The binder covers a patch of β-strands and neighboring loops on a CYTH domain-containing protein from a Phycisphaerales bacterium, a surface that mixes hydrophobic side chains, charged groups and exposed backbone. The binder is a nanobody, with three variable loops (CDR1, CDR2 and CDR3) on a framework. Every structure here is computed, and every verdict on binding is a prediction from the modeled interface, not a measurement.

Target sequence: MQNIEFKAELRDLPAARQQCQTLGAVEAGRFEQVDTYFRLTDGRLKRRESTGEPTQWIFYHRPDRARPRMSNFSILSDEEARRRWGTHSLTEWLRVTKTRELWMLDSVRIHLDLVNRLGTFIEFEAPVSKTRSVERCHEEIAVLRKTFMPILGEPVSASYSDLMALDPASST

Starting nanobody: QVQLVETGGGLVQPGGSLRLSCTASGFTFSSSLMTWYRQAPGKQRELVAVIRRDDSYTNYTDSVRGRFTISRDNTKNMVYLQMNSLKPEDTAVYYCNVYISDSWGQGTQVTVSS

Predicted structure:
């Protein structure tokens, strides 16, 4: 599966909710997530535990850059992950805990994230498909960036795990 | 492979009702967020309603709120859309989908006219 995605710091969470409503986006849920990151030599792997949701393993490749970028990802079950990596070849790196609000503007996903120790972030994810070109997805993200611009902070090139690893208070 | 089959569309007068059904296969239905979309002639497909797994959490686009009700039966792998107080602007092809999928069914036509 493929997304075009963008992440930034969010200056005003209530204002972001109002903007989602003004755009006609539909709130699809709020959930508490614990993402456990594992060290791999190729790609990135996290185990996501969400309140009221089955555990998911997310394997992905994404360039670290602030501009909108492609993410190639797979979602695996516990059994699929165990079959691929085994129980003794996975090294846990760190955990990130967040509250996520999922808003859907048709197929486009808007995440409003309150990330423990890191602050508030916004993500846009535009899914690439047979009917949704890379260029169309980039255009959709560009429109959202312009619309949310007054309440965006700095664009974020790194994953939450990379940001968490840089926080001196999170080090063990 | 994800397969989605929509039924229950038809021609109805303004103020009438229809119940759409979606049969889903090729994925774990009870663990999936399910959606209804619609596409009017010459328009882009738009999200209408969402329903979470095992939770009765539901939400709607503003144009249908209070008139449409999404529901599911996890034992039958079914999603439903009860459409009441139908208006001519509800005329569209209706599609169900799973949250993370680019597979689409044929849809079911709903036509609201006098």
């Amino acid at each position: 599966m493929q997304n075009i995605e963008f992440k930034a710091e969010l200056r005003d969470l209530p204002a972001a909710r109002q903007q989602c409503q003004t755009l006609g986006a539909v709130e699809a849920g709020r959930f508490e997530q614990v993402d456990t990151y594992f060290r791999l030599t190729d790609g990135r792997l996290k185990r996501r535990e969400s309140t009221g949701e089955p555990t998911q393993w997310i394997f992905y490749h994404r360039p670290d850059r602030a501009r909108p970028r492609m993410s190639n990802f797979s979602i695996l079950s516990d059994e699929e992950a165990r079959r691929r990596w085994g129980t003794h070849s996975l090294t846990e790196w760190l955990r990130v805990t967040k509250t996520r609000e999922l808003w859907m503007l048709d197929s486009v996903r808007i995440h409003l994230d309150l990330v423990n120790r890191l602050g508030t972030f916004i993500e846009f994810e535009a899914p690439v498909s047979k009917t949704r070109s890379v260029e169309r997805c980039h255009e959709e993200i560009a429109v959202l960036r312009k619309t949310f611009m007054p309440i965006l902070g700095e664009p974020v090139s790194a994953s939450y795990s990379d940001l968490m690893a840089l926080d001196p208070a999170s080090s063990t | 492979q994800v397969q989605l089959v929509e039924t229950g569309g038809g021609l109805v007068q303004p103020g009438g009702s229809l119940r759409l059904s979606c049969t889903a296969s090729g994925f774990t239905f009870s663990s999936s967020l399910m959606t209804w979309y619609r596409q009017a002639p010459g328009k882009q497909r738009e999200l209408v309603a969402v329903i979470r797994r095992d939770d009765s959490y539901t939400n709607y686009t503003d144009s249908v709120r209070g008139r449409f009700t999404i529901s599911r039966d996890n034992t039958k792998n079914m999603v439903y859309l009860q459409m009441n107080s139908l208006k001519p602007e509800d005329t569209a092809v209706y599609y169900c989908n799973v949250y993370i999928s680019d597979s689409w069914g044929q849809g079911t036509q709903v036509t609201v006219s006098s």

Residues are numbered sequentially along each chain, not by an antibody scheme. Each trial alters the working design, the best nanobody so far.

What happens with Tyr99Ile, in CDR3?

Result: Predicted affinity is lower. Tyr99 lies against the target's Leu102, Met104 and Arg109, and its backbone hydrogen-bonds to Arg109. The variant cannot be placed reliably. Isoleucine is hydrophobic too, but probably covers this patch less well than a broad ring.

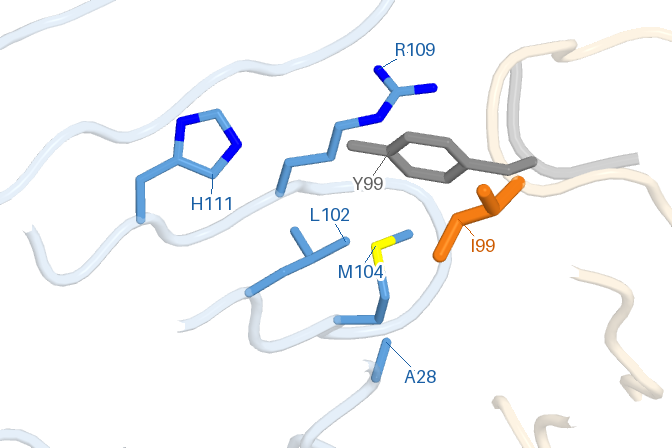
Tyr99Ile near the target's Leu102, Met104 and Arg109, with the old side chain gray, the new one orange and target residues blue. In every panel, a dashed line is a polar contact in that particular model; the text follows the consensus of the predictions, so the two can differ.

How does Arg53Glu, in CDR2, fare?

Result: It is expected to hurt. The binder's Arg53 rests on the target's Gly52, Glu53 and Pro54 and hydrogen-bonds to the Gly52 backbone. The variant has no dependable pose, though repulsion between the new glutamate and the target's Glu53 is a plausible cause.

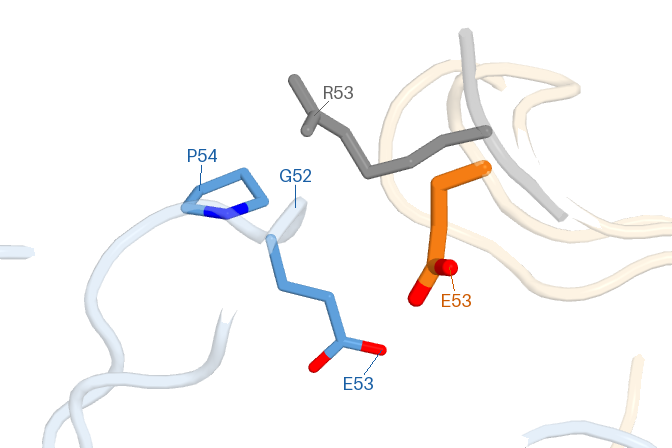
Arg53Glu beside the target's Gly52, Glu53 and Pro54.

What does Ile100Ser do in CDR3?

Result: Predicted affinity is much lower. Ile100 nestles against the target's Met1, Phe73 and Ile75. A small polar serine likely leaves this greasy cluster uncovered, and the modeled complex becomes uncertain.

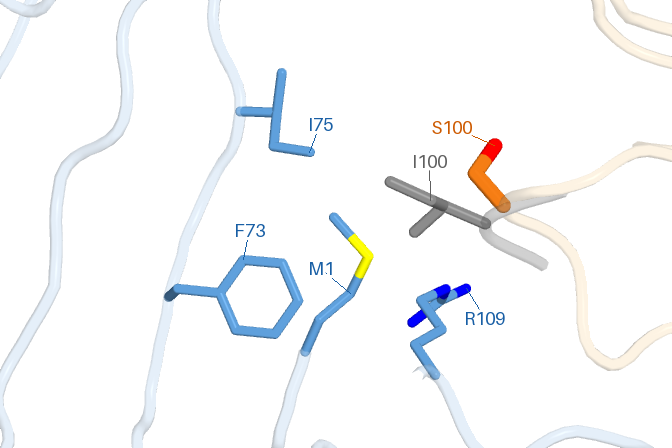
Ile100Ser with the target's Met1, Phe73 and Ile75.

What follows from Arg52Phe, in CDR2?

Result: The swap is expected to hurt badly. Arg52 leans on the target's Phe31 and forms a salt bridge with its Glu53. Phenylalanine is rigid and offers no polar group, either of which might matter, but there is no trustworthy pose to check.

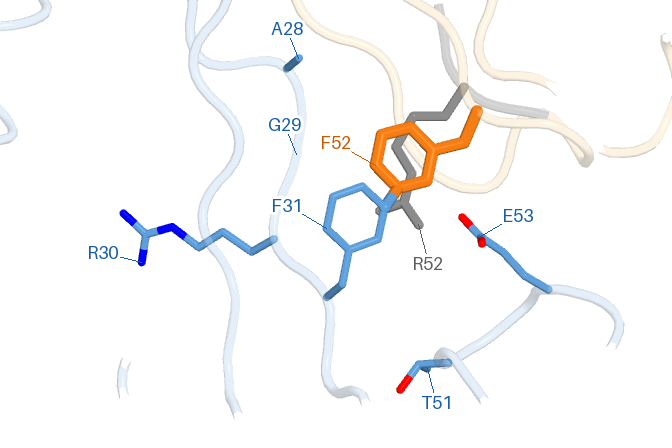
Arg52Phe near the target's Phe31 and Glu53.

What about Arg52Ala together with Asp102Gln, in CDR3?

Result: Predicted affinity is far lower. Alanine is too short to replace Arg52 against the target's Phe31 and Glu53, while glutamine removes the charge of Asp102, which touches the target's Ser129. The variant's placement is unclear, and neither swap can be blamed alone.

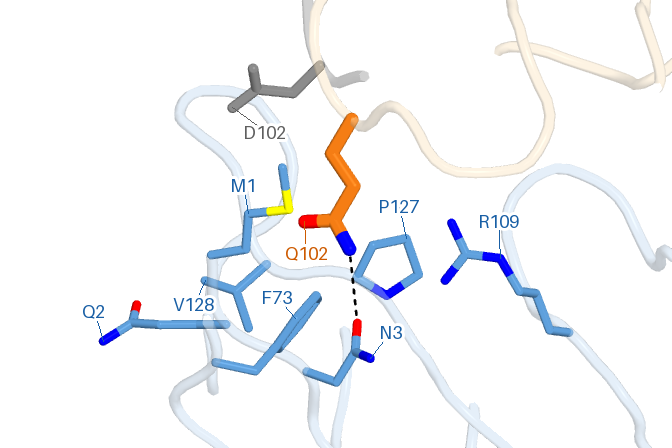
Asp102Gln near the target's Arg109, Pro127 and Val128.

How does Arg52Tyr compare?

Result: It is expected to hurt severely. Tyrosine's hydroxyl could in principle hydrogen-bond to the target's Glu53, yet no reliable pose emerges. Together with phenylalanine, this suggests that rings fit poorly here.

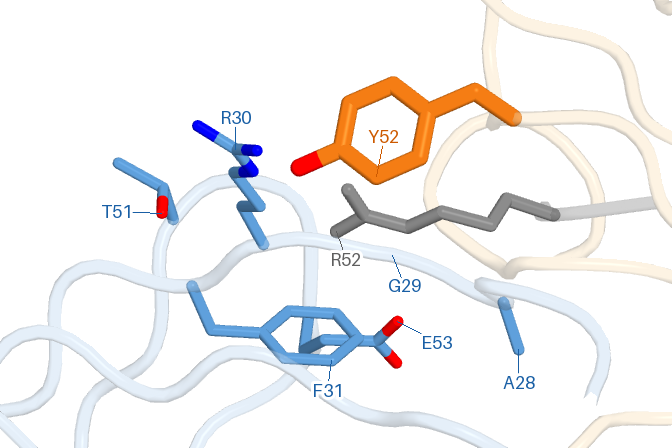
Arg52Tyr near the target's Phe31 and Glu53.

Back in CDR3, what comes of Tyr99Ser?

Result: Predicted affinity is sharply lower, with no settled pose. Serine keeps a hydroxyl but loses the ring that covers the target's Leu102, Met104 and Arg109. Since isoleucine costs less, hydrophobic surface seems to be what counts.

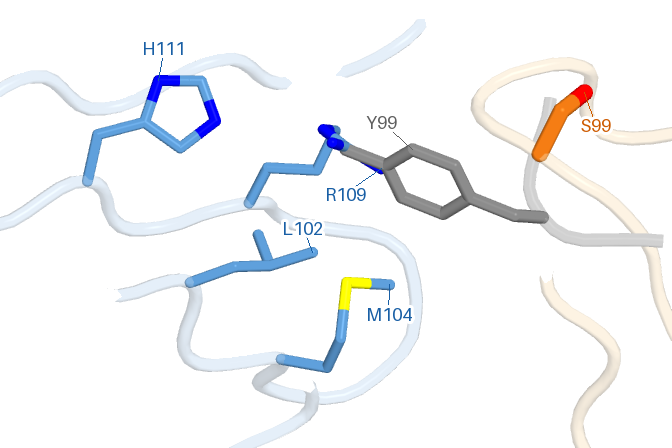
Tyr99Ser with the target's Leu102, Met104 and Arg109.

What is the effect of Ser32Gly, in CDR1?

Result: It is expected to help, and it enters the working design. Ser32 has no lasting contact, and glycine only grazes the target's Glu53 and Pro54. The binder's Ser31 loses its packing against Pro54, and Arg53 its hydrogen bond to the target's Gly52. These contacts do not explain the gain; perhaps glycine lets the loop settle more comfortably.

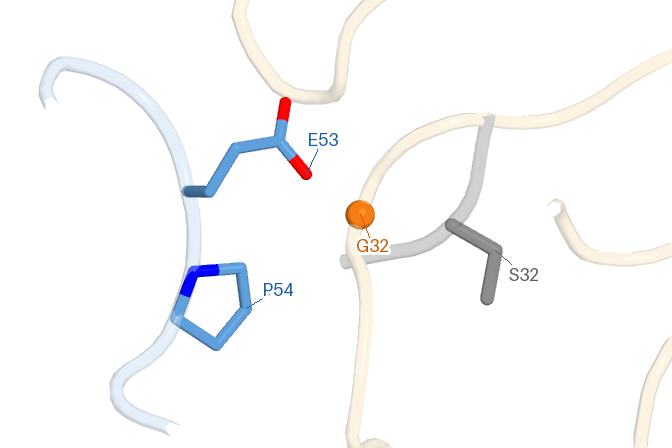
Ser32Gly beside the target's Glu53 and Pro54.

How do Gly32Asp and Arg53Asn fare together?

Result: Predicted affinity is lower, so Gly32 and Arg53 stay. Asn53 trades arginine's contact with the target's Pro54 for a hydrogen bond to its Glu53, but Asp32 presses a negative charge against that same glutamate. The binder's Ile100 also leaves the target's Phe73. Repulsion may outweigh the new bond, though the swaps are not separated.

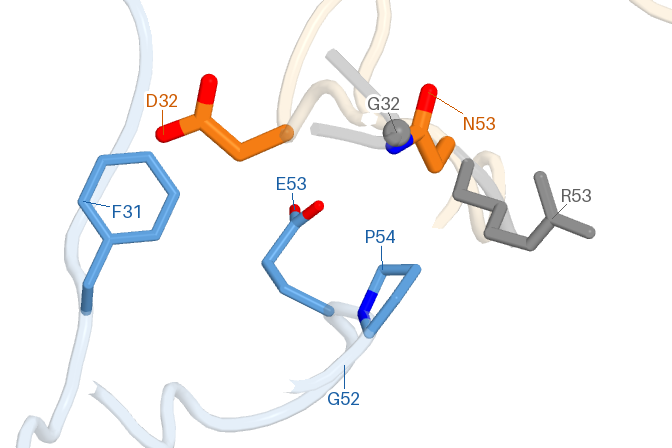
Gly32Asp and Arg53Asn near the target's Glu53 and Pro54.

What happens with Ile100Gly?

Result: It is expected to hurt greatly. Glycine has no side chain to set against the target's Met1, Phe73 and Ile75, and the variant's position is uncertain. As with serine, lost hydrophobic bulk is the likely cause.

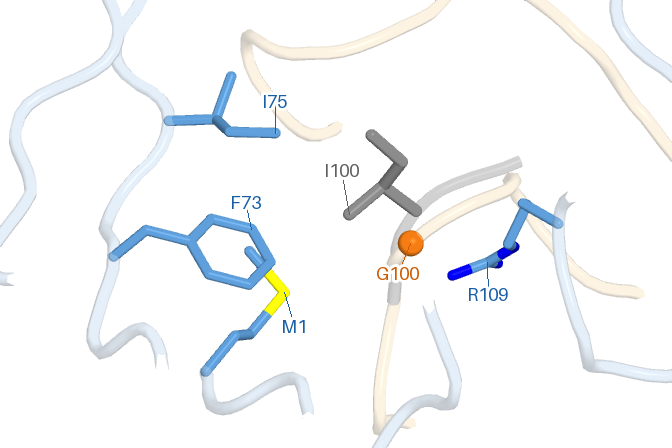
Ile100Gly, laid onto the earlier design's pose, with the target's Met1, Phe73 and Ile75.

What do Thr28His, in CDR1, and Tyr57Asn, in CDR2, do as a pair?

Result: Predicted affinity is higher, and both are carried forward. Thr28 brushes the target's Ser77, while Tyr57 lies along its Glu27, Ala28 and Gly29 and hydrogen-bonds to the Glu27 backbone. Neither replacement holds a steady contact in this model. The contacts leave the gain unexplained, and neither swap can claim it alone.

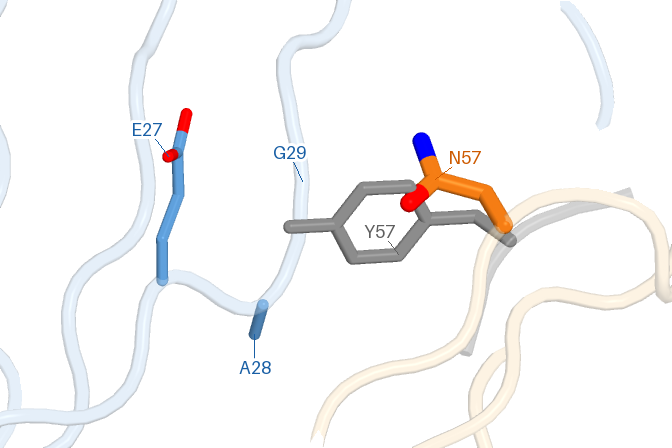
Tyr57Asn beside the target's Glu27, Ala28 and Gly29.

What does Arg52Gln bring?

Result: It is expected to help, and the working design takes it. By now Arg52 hydrogen-bonds to the backbone of the target's Arg30 and Thr51, besides meeting Phe31 and Glu53. Glutamine gives up those bonds and the salt bridge, only skimming the target from Ala28 to Phe31. The binder's Arg53 loses a backbone hydrogen bond to Glu53, while Ile100 gains contact with the target's Pro54.

The salt bridge thus appears dispensable, at least in this design. A flexible polar side chain may fit where rings do not, but the earlier swaps here were made in a different background.

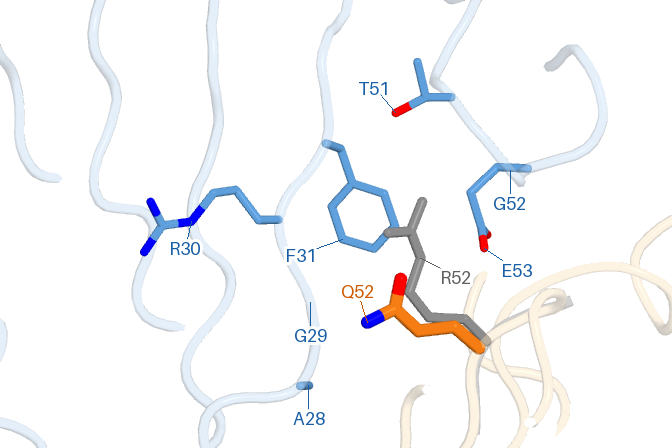
Arg52Gln near the target's Arg30, Phe31, Thr51 and Glu53.

What comes of Ser31Pro, in CDR1, with Arg53Phe?

Result: Predicted affinity is about the same, and neither swap is kept. Serine lightly touches the target's Gly52 and Pro54, and proline is just as marginal at Glu53 and Pro54. Phe53 keeps arginine's contact with the target's Gly52 and adds Thr51, but the binder's Phe29 comes off Pro54. Gain and loss may cancel.

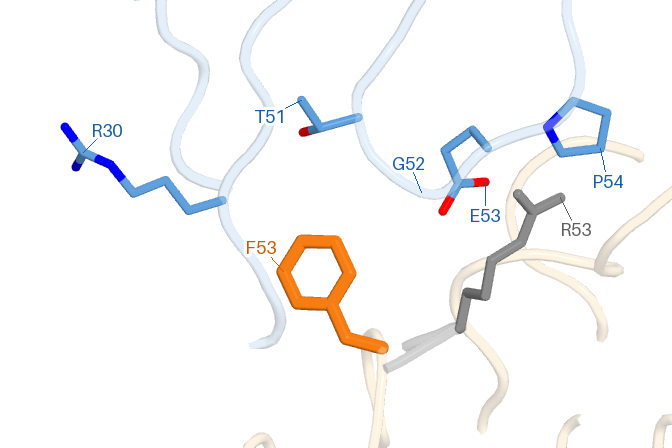
Arg53Phe near the target's Thr51, Gly52 and Pro54.

How about Arg53Tyr with Ile100Tyr?

Result: The pair is expected to hurt. Ile100 now sits against the target's Glu53, Pro54 and Gln56, whereas Tyr100 meets Met1 and Ile75. Tyr53 exchanges the target's Gly52 for Pro54 and a backbone hydrogen bond to Glu53. The binder's Gln52 gains contact with the target's Phe31, while Phe29 loses Pro54. The rings may shift the loops unfavorably, but their separate roles are unknown.

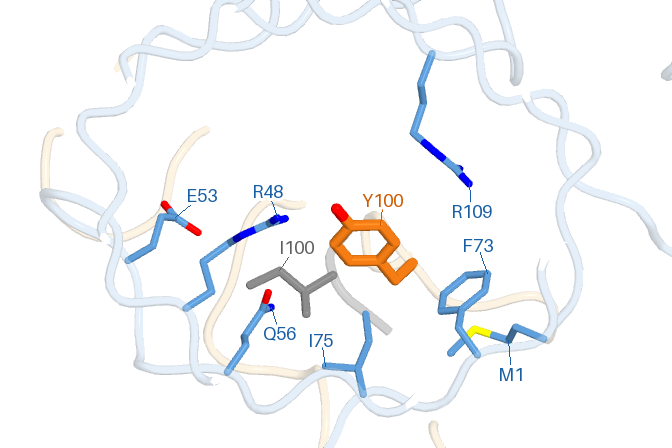
Ile100Tyr among the target's Met1, Glu53, Gln56 and Ile75.

What does Arg53Phe do alone?

Result: Predicted affinity is essentially unchanged, so Arg53 remains. Again the ring adds the target's Thr51 to Gly52, and again the binder's Phe29 loses Pro54. Positive charge seems unnecessary here, and Ser31Pro apparently contributed little earlier.

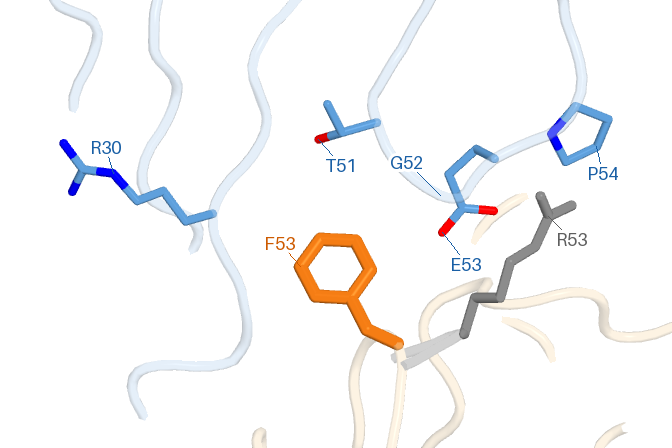
Arg53Phe with the target's Thr51 and Gly52.

What is the outcome of Ile100Ala?

Result: Predicted affinity is much lower. Alanine gives up the target's Glu53, Pro54 and Gln56 and only grazes Met1 and Arg109, while the binder's Phe29 loses Pro54. Being nonpolar is apparently not enough without size.

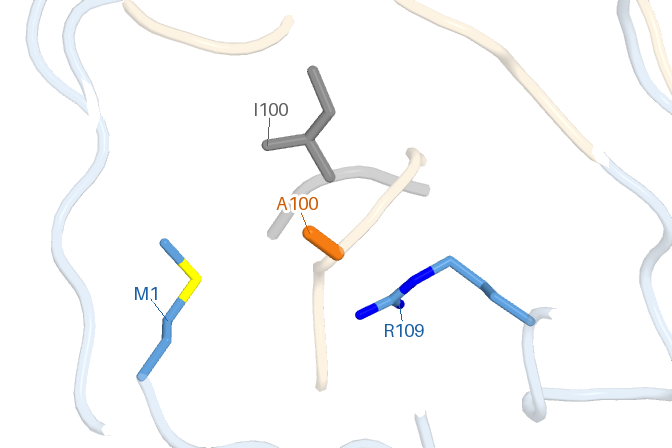
Ile100Ala near the target's Met1 and Arg109, with the old binder laid onto the new pose.

The best design overall carries Thr28His, Ser32Gly, Arg52Gln and Tyr57Asn. Its predicted affinity is far higher than the starting nanobody's, and its interface is modeled with confidence.

Final nanobody: QVQLVETGGGLVQPGGSLRLSCTASGFHFSSGLMTWYRQAPGKQRELVAVIQRDDSNTNYTDSVRGRFTISRDNTKNMVYLQMNSLKPEDTAVYYCNVYISDSWGQGTQVTVSS

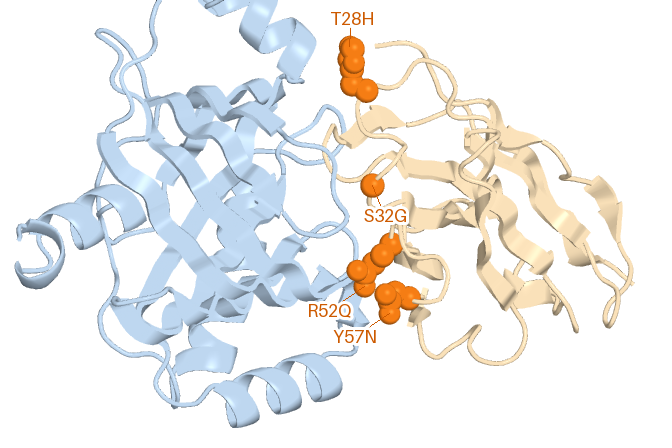
The whole final complex, with the target pale blue, the binder pale orange and side chains that differ from the start as orange spheres.

For this target, the predictions favor two hydrophobic anchors in CDR3: an aromatic ring at binder position 99, over the target's Leu102, Met104 and Arg109, and a substantial aliphatic side chain such as isoleucine at 100, beside Glu53, Pro54 and Gln56. They also favor glycine at binder position 32 and glutamine at 52, accept arginine or phenylalanine at 53, and support His28 and Asn57 as a pair.

Other modeled contacts are untested by swaps. The binder's Phe29 spans the target's Pro54, Gln56 and Ile75 to Ser77. Its Tyr37 and Leu47 hydrogen-bond to the target's Asp106, Gln44 to Arg136, and Leu33 and Asn59 to Glu53 and Glu27, respectively.

The predictions argue against shrinking either anchor, putting a ring at binder position 52, or bringing negative charge near the target's Glu53. They also show that more contacts need not mean higher predicted affinity, since each retained change gives some up.